# Recognition of a heavy metal transport protein by a helical minibinder

A cysteine in a loop, just ahead of a helix, marks one edge of the binding site on this heavy metal transport/detoxification protein from Myxococcota. The sequence shown may be a single domain.

Target: MCTTNERREITLDVQGMTCAICAQRVSGALRAVDGVLEVQVQVREGRATVSHSGASTDALIHALERVGYTAAQAA

Starting 90-residue minibinder: SPEAAARKYADIVEDQVRNLESNVRQVPPEHQPISRAVSRKLVREQRREVRIARKRGLSEEEIMERMDRAHDEAMREHDERVAAVDAANQ

A model of the two together, with the target as the first chain:
């Protein structure tokens, strides 16, 4: 990683995340994407907050789609 | 490399351990004991899969597939036990 020391944050709306096991799967899939530093999941809100340095939004969405969750960047 | 892949997934599993109680607390109280039990069992299975990956030199794709199977089984067990609790409470 040759980017700056700055961290970026993106919040994703995640459909179908209704349980703690779902949250583990979502978190793990996002964490596996290059550049992801930390993931926090808000199960009740259906959201995941991703701290990253250089991670692609498209890669994050595709990682969730691979494991069966539809996601979009939150407004 | 197989060593880097195993380390990556070991780190992912340990992040899930750190977040286990936070995730459990966000579900309905009547489901929390099931969620905790299944989550802990899943962690034990995932830790075992990391050990296997290191010993056998598995590729990242193979590790991912094994983790997917572990998650699928955990989800199935969770859903079955929740359904049983919900039925008993009617």
């Amino acid at each position: 990683m040759c980017t700056t020391n700055e961290r970026r944050e993106i919040t994703l709306d995640v459909q179908g995340m209704t349980c703690a096991i779902c949250a583990q799967r979502v978190s793990g899939a996002l964490r596996a994407v290059d550049g992801v530093l930390e993931v926090q999941v808000q199960v009740r809100e259906g959201r995941a907050t991703v701290s990253h340095s250089g991670a692609s939004t498209d890669a994050l969405i595709h990682a969730l789609e691979r494991v069966g969750y539809t996601a979009a960047q939150a407004a | 490399s197989p060593e880097a892949a195993a380390r990556k997934y070991a780190d992912i599993v340990e992040d899930q351990v750190r977040n286990l109680e936070s995730n459990v607390r966000q579900v309905p109280p009547e489901h929390q004991p099931i969620s905790r039990a299944v989550s802990r069992k899943l962690v034990r299975e995932q830790r075992r899969e990391v050990r296997i990956a290191r010993k056998r030199g598995l590729s990242e794709e193979e590790i991912m597939e094994r983790m997917d199977r572990a998650h699928d089984e955990a989800m199935r067990e969770h859903d079955e036990r929740v359904a049983a609790v919900d039925a008993a409470n009617q």

All structures and binding effects described here were predicted by computer, and none was measured in a laboratory. Each design was compared with the parent sequence, the best found up to that point. Swapped residues always belong to the binder, and the residues they touch belong to the target.

## The helical face around Arg31

The first design had phenylalanine in place of Ile12, phenylalanine in place of Met64 and glutamate in place of Asp72. The old residues had met the target's Gly28, Arg31 and Ala32, its Arg66, and its Arg25, respectively. Predicted affinity fell steeply. No reliable binding arrangement emerged, leaving the responsible swap unclear.

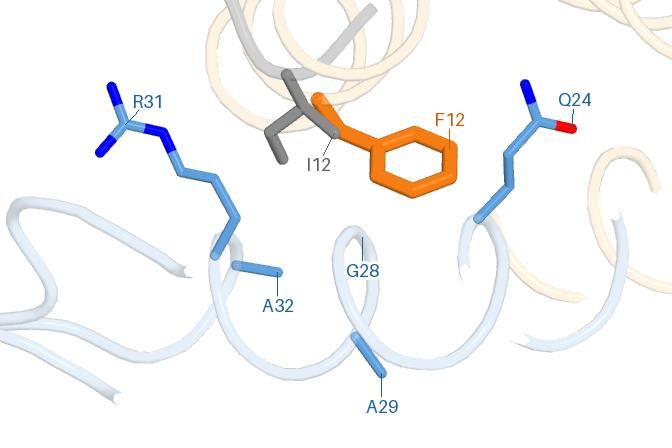
Phenylalanine in place of Ile12 near target Gly28, Arg31 and Ala32, with the old side chain gray, the new one orange and target residues blue. In every panel, a dashed line is a polar contact in that particular model; some don't hold up in repeat predictions, and the text doesn't count them.

Phenylalanine in place of Ile12 was next paired with asparagine in place of binder Arg25, which had grazed Arg44. The modelled interface deteriorated badly. The ring lay against Gln24 and Gly28, and binder Lys8 lost Ala32, suggesting that an aromatic group fitted this shallow patch poorly.

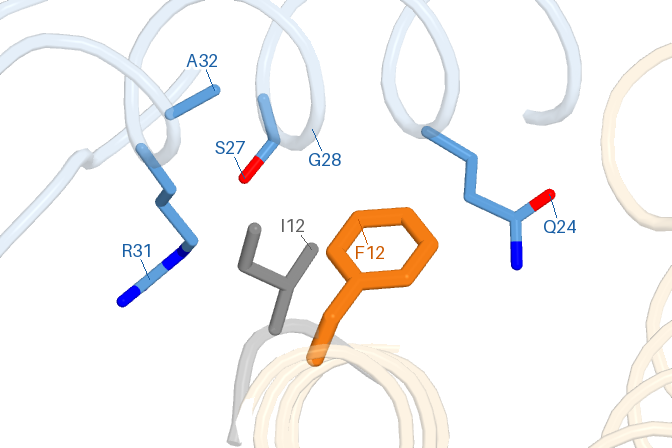
Phenylalanine in place of Ile12, with target Gln24, Gly28, Arg31 and Ala32.

Another design combined phenylalanine in place of Asp15, Arg31's salt-bridge partner, with serine in place of both Asn23, which touched Ala20 and Ala23, and Ala74, which skirted Ile21. The modelled interaction got weaker. Phe15 covered Arg31 and Val39 but could not pair with the charge, a plausible cost, and Ser23 lost Ala23.

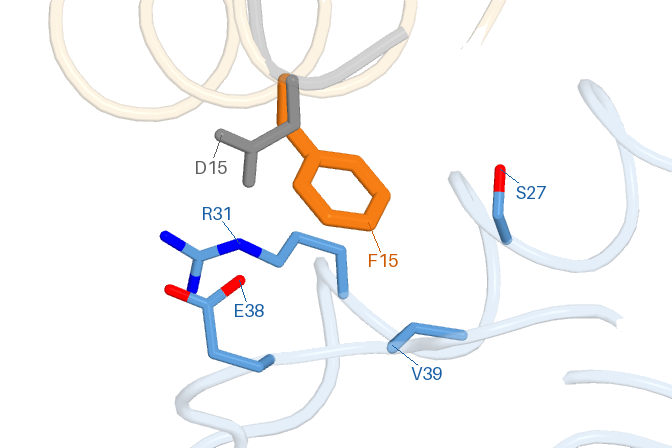
Phenylalanine in place of Asp15, beside target Arg31 and Val39.

## The Cys19 loop and neighbouring Arg25

Binder Val27 rested on Cys19 and Ala20, and Met75 on Cys19, Ile21 and Cys22. With glutamate in place of each, predicted affinity rose, and both swaps entered the parent sequence. Glu27 kept Cys19 and hydrogen-bonded to Ala20's backbone, while Glu75 formed a salt bridge with Arg25. Either polar contact may have outweighed the lost nonpolar packing.

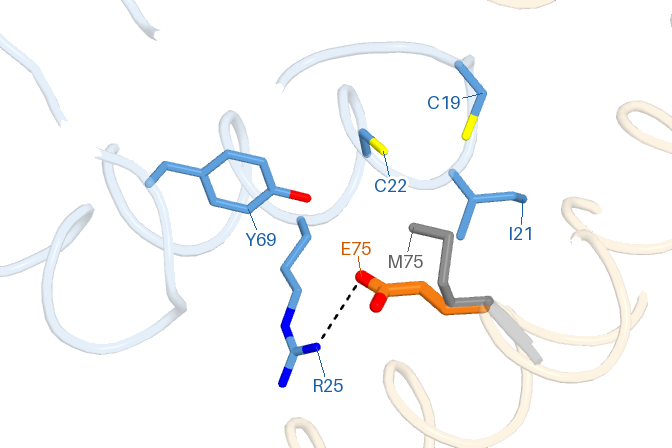
Glutamate in place of Met75, among target Cys19, Ile21, Cys22 and Arg25.

Isoleucine in place of both Val24 and Gln26 came with threonine in place of Val38. Val24 had brushed Ala20, Gln26 had hydrogen-bonded to Val43 and Arg44, and Val38 had leaned on Ile21. The combination was predicted to be highly deleterious. Without a dependable model of the complex, the cause remained open.

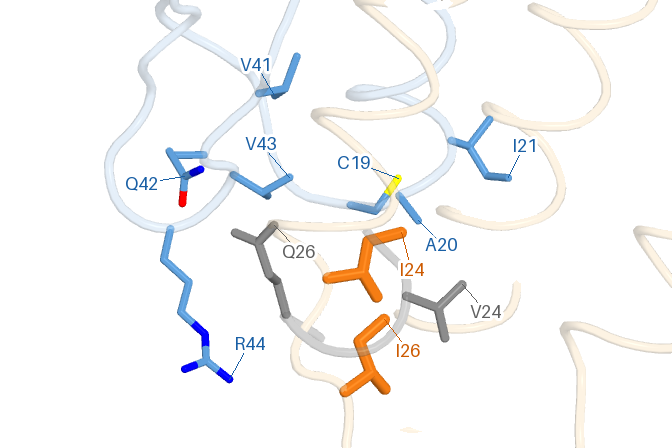
Isoleucine in place of Gln26 and Val24, overlaid on the parent's pose near target Ala20, Val43 and Arg44.

The following design carried threonine in place of Ser39, a hydrogen-bond partner of Gln24; proline in place of Glu60, marginally near Ala32; and arginine in place of Glu75, which paired with Arg25. Predicted affinity fell. Arg75 reached Ile21 and Tyr69, but probably suffered from putting positive charge beside Arg25. Thr39 lost the hydrogen bond.

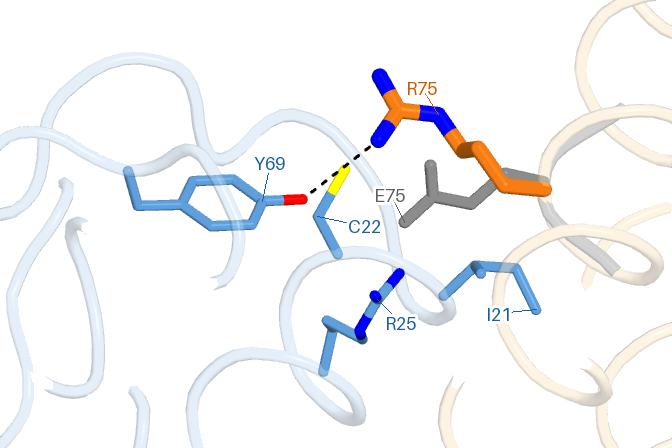
Arginine in place of Glu75, near target Ile21, Arg25 and Tyr69.

## The two ends of the target helix

Glycine in place of Lys8, which touched Ala32 and bonded to its backbone, accompanied methionine in place of Leu42, at the fringe of Gln24. The modelled interaction weakened. Met42 settled against Gln24, but Gly8 made no lasting contact; glycine may also have loosened the binder's helix.

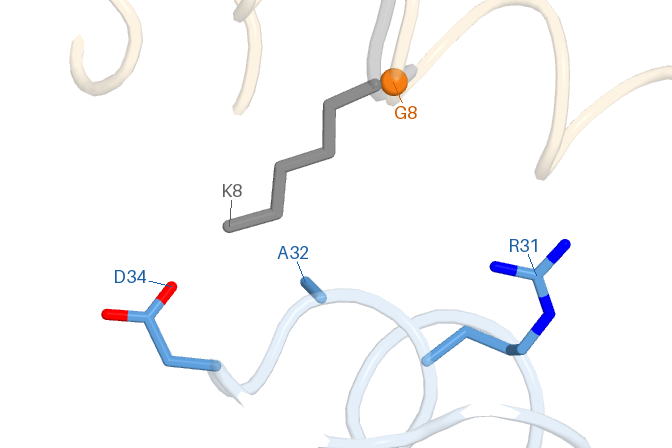
Glycine in place of Lys8, opposite target Ala32 and Asp34.

Isoleucine in place of Val24, near Ala20, returned alongside tyrosine in place of both Glu27, which held Cys19 and Ala20, and Asp68, which bridged Arg25 and Arg66. Predicted affinity dropped sharply. Tyr27 spread across the loop and Val43, but Tyr68 gave up the salt bridges and binder Asn23 lost its packing. Added aromatic surface apparently could not compensate.

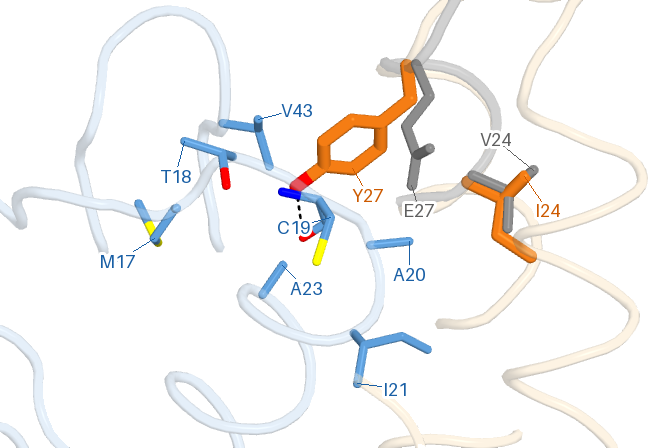
Tyrosine in place of Glu27 and isoleucine in place of Val24, near target Thr18, Cys19, Ala20 and Val43.

One design joined glutamine in place of Lys8, Ala32's partner, with proline in place of Ser35, close to Ala20 and Ile21, and arginine in place of Val38, which covered Ile21. The modelled interface deteriorated severely, and no trustworthy placement was found. A proline within a helix and a charge facing Ile21 were both possible causes.

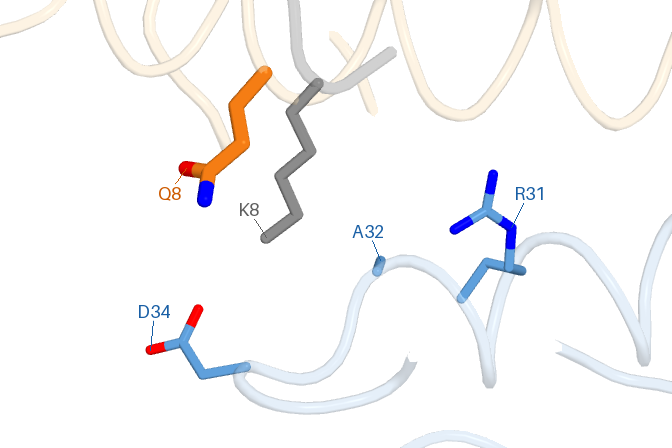
Glutamine in place of Lys8, overlaid on the parent's pose near target Ala32 and Asp34.

Phenylalanine in place of Ile12, then contacting Arg31 and Ala32, reappeared with proline in place of Leu42, which skimmed Gln24. The pair was predicted to be strongly deleterious. The binder's position became uncertain, perhaps because proline disrupted its second helix, although every design with Phe12 had fared badly.

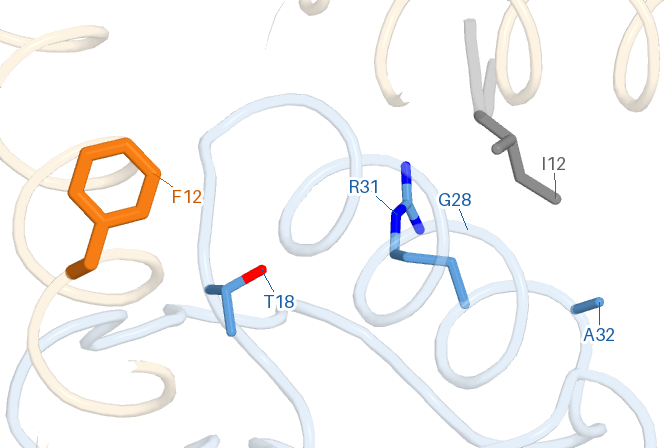
Phenylalanine in place of Ile12, overlaid on the parent's pose by target Gly28, Arg31 and Ala32.

## Around Ile21 and Gln24

Valine in place of Glu27, the partner of Cys19 and Ala20, was tested with valine in place of Ala74, on the outskirts of Ile21. The modelled interaction got weaker. Val74 gained packing against Ile21, but Val27 retained only Cys19, hinting that the bond to Ala20's backbone mattered.

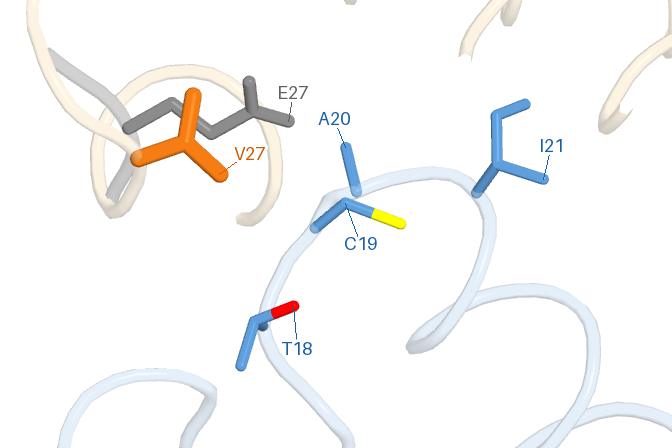
Valine in place of Glu27, beside target Cys19 and Ala20.

Next came histidine in place of Asp15, which paired with Arg31; tyrosine in place of Ser35, near Ala20 and Ile21; and glutamine in place of Met64, against Arg66. Predicted affinity fell a long way. Tyr35 engaged Ala20, Ile21 and Gln24, yet the Arg31 salt bridge vanished and binder Asn23 lost its packing, either of which could have been costly.

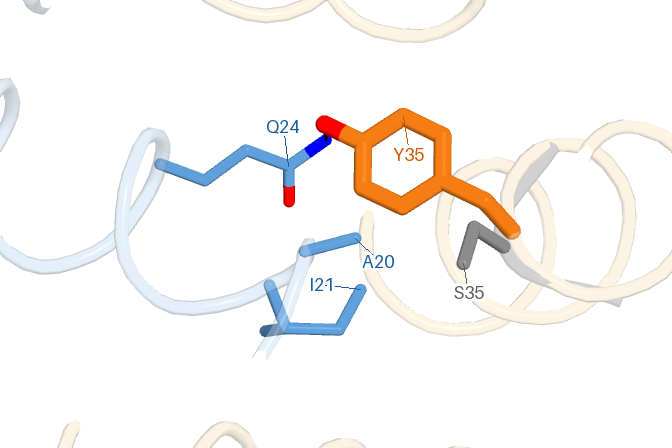
Tyrosine in place of Ser35, with target Ala20, Ile21 and Gln24.

Serine in place of Ile12, which lay on Arg31 and Ala32, was combined with tryptophan in place of His71, which lay on Gln24 and Arg25. The modelled interface got much worse. Ser12 bonded to Gly28's backbone but left Ala32. Trp71 found no new partners, and its bulk may explain why binder Gln16 lost its bond to Gln24.

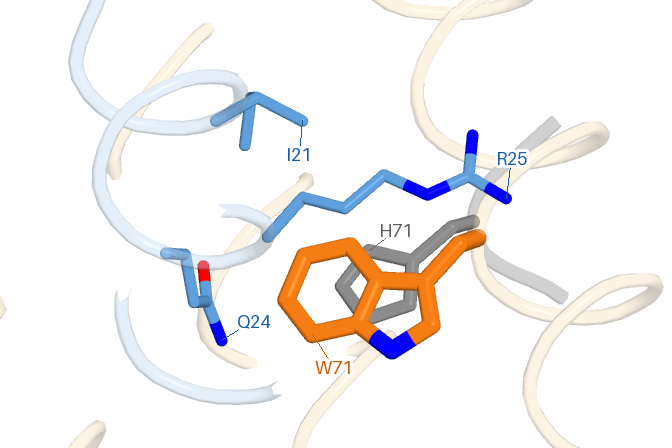
Tryptophan in place of His71, against target Gln24 and Arg25.

## Between Gln24 and the strands

Binder Gln16 and Ser39 both hydrogen-bonded to Gln24, while Asn19 only approached Gln40. A design introduced glutamate in place of Gln16, valine in place of Asn19 and glycine in place of Ser39. The modelled interaction got stronger, and all three swaps were retained. Val19 nestled among Ala23, Ser27 and Val41, a likely gain in nonpolar burial. Glu16 and Gly39 bonded to Gln24 through their backbones, and binder Leu20 also reached it.

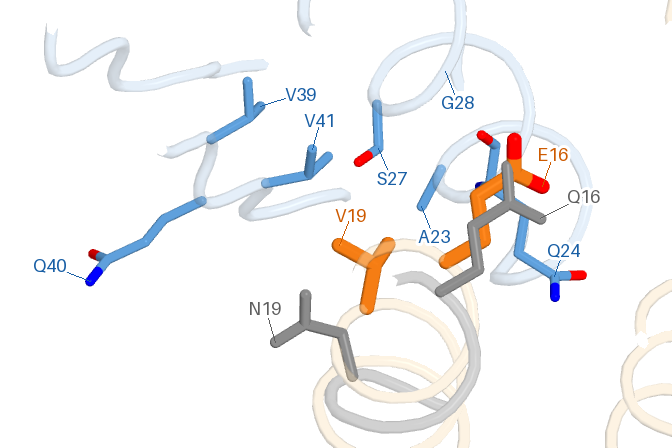
Glutamate in place of Gln16 and valine in place of Asn19, near target Ala23, Gln24, Ser27 and Val41.

Leucine in place of Val19, the occupant of that niche, came with histidine in place of Asn23, now bonded to the Val41 and Val43 backbones, and valine in place of Glu75, which held Arg25 and Tyr69. Predicted affinity declined. Leu19 left the niche, His23 traded the backbone bonds for one to Gln24, and Val75 lost both partners. Any of these losses could have contributed.

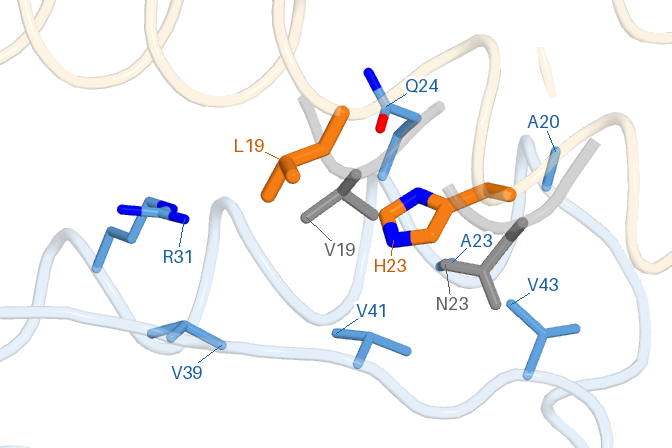
Histidine in place of Asn23 and leucine in place of Val19, near target Ala23, Gln24, Val41 and Val43.

Phenylalanine in place of Leu20 and asparagine in place of Gly39 altered two neighbours of Gln24, while tyrosine in place of His78 altered the cover over Cys19 and Ile21. The set was predicted to be beneficial and joined the parent sequence. Phe20 spanned Ala20, Ile21 and Gln24, plausibly filling spare room. Asn39 hydrogen-bonded to Gln24, and Tyr78 kept the histidine's partners.

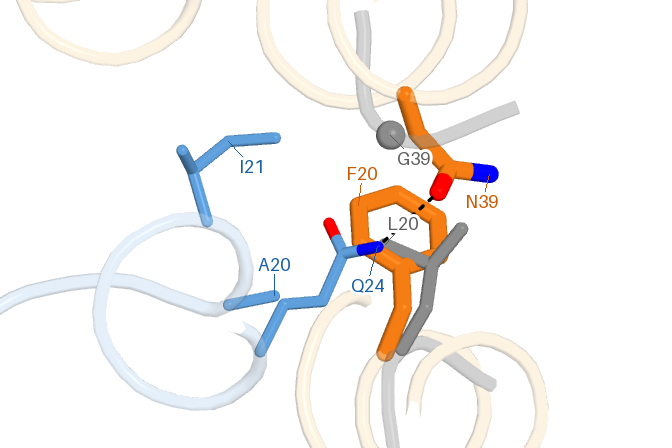
Phenylalanine in place of Leu20 and asparagine in place of Gly39, beside target Ala20, Ile21 and Gln24.

A further design had leucine in place of Ile12 (on Gly28, Arg31 and Ala32), alanine in place of Val19 (on Ala23, Ser27 and Val41) and glutamate in place of Gln26 (on Arg44). The modelled interaction became far weaker. Glu26 stayed on Arg44, but Leu12 kept only Arg31 and Ala19 lost steady contact, suggesting that these patches needed closely matched shapes.

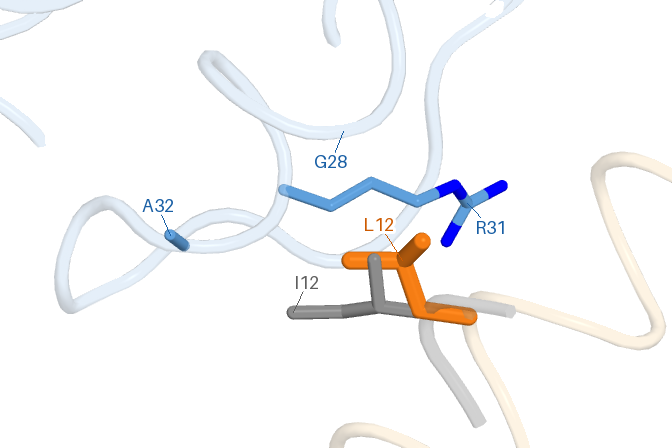
Leucine in place of Ile12, facing target Gly28, Arg31 and Ala32.

Threonine in place of Glu16 (on Gln24 and Gly28) was tried with methionine in place of Gln26 (on Arg44) and tryptophan in place of Glu27 (on Cys19 and Ala20). Predicted affinity fell heavily. Trp27 reached Val43 but forfeited the bond to Ala20's backbone, and binder Phe20 lost Ile21 and Gln24. The large ring may have displaced neighbouring contacts.

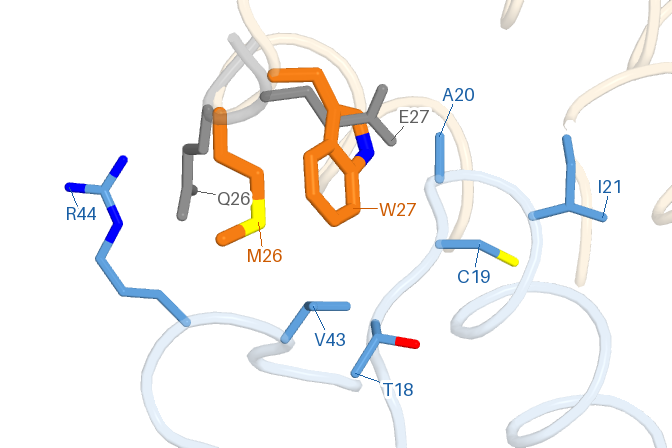
Tryptophan in place of Glu27 and methionine in place of Gln26, near target Cys19, Ala20, Val43 and Arg44.

## The whole interface

The best design carried Glu16, Val19, Phe20, Glu27, Asn39, Glu75 and Tyr78. Its interface was modelled with confidence, and its predicted affinity was far above that of the starting binder.

Final sequence: SPEAAARKYADIVEDEVRVFESNVRQEPPEHQPISRAVNRKLVREQRREVRIARKRGLSEEEIMERMDRAHDEAEREYDERVAAVDAANQ

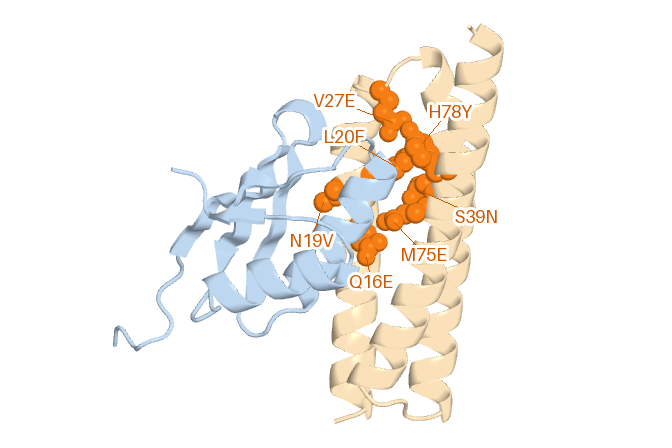
The final complex, with the target pale blue, the binder pale orange and side chains differing from the start as orange spheres.

Because swaps always came in groups, individual preferences remain inferences. The predictions favored acidic binder residues opposite the target's arginines: Asp15 for Arg31, Asp68 for Arg25 and Arg66, and Asp72 and Glu75 for Arg25. They favored fitted nonpolar groups on the shallow patches: binder Ile12 over Gly28 and Ala32, Val19 between helix and strand, and Phe20, Val38 and Tyr78 around Ile21. Binder Lys8, Asn23 and Glu27 supplied hydrogen bonds to the target's backbone, and Asn39 one to its Gln24.

The predictions argued against reshaping binder positions 12 and 19, adding large rings at 27 or 71, placing proline in the binder's helices, and trading salt bridges for extra contact area.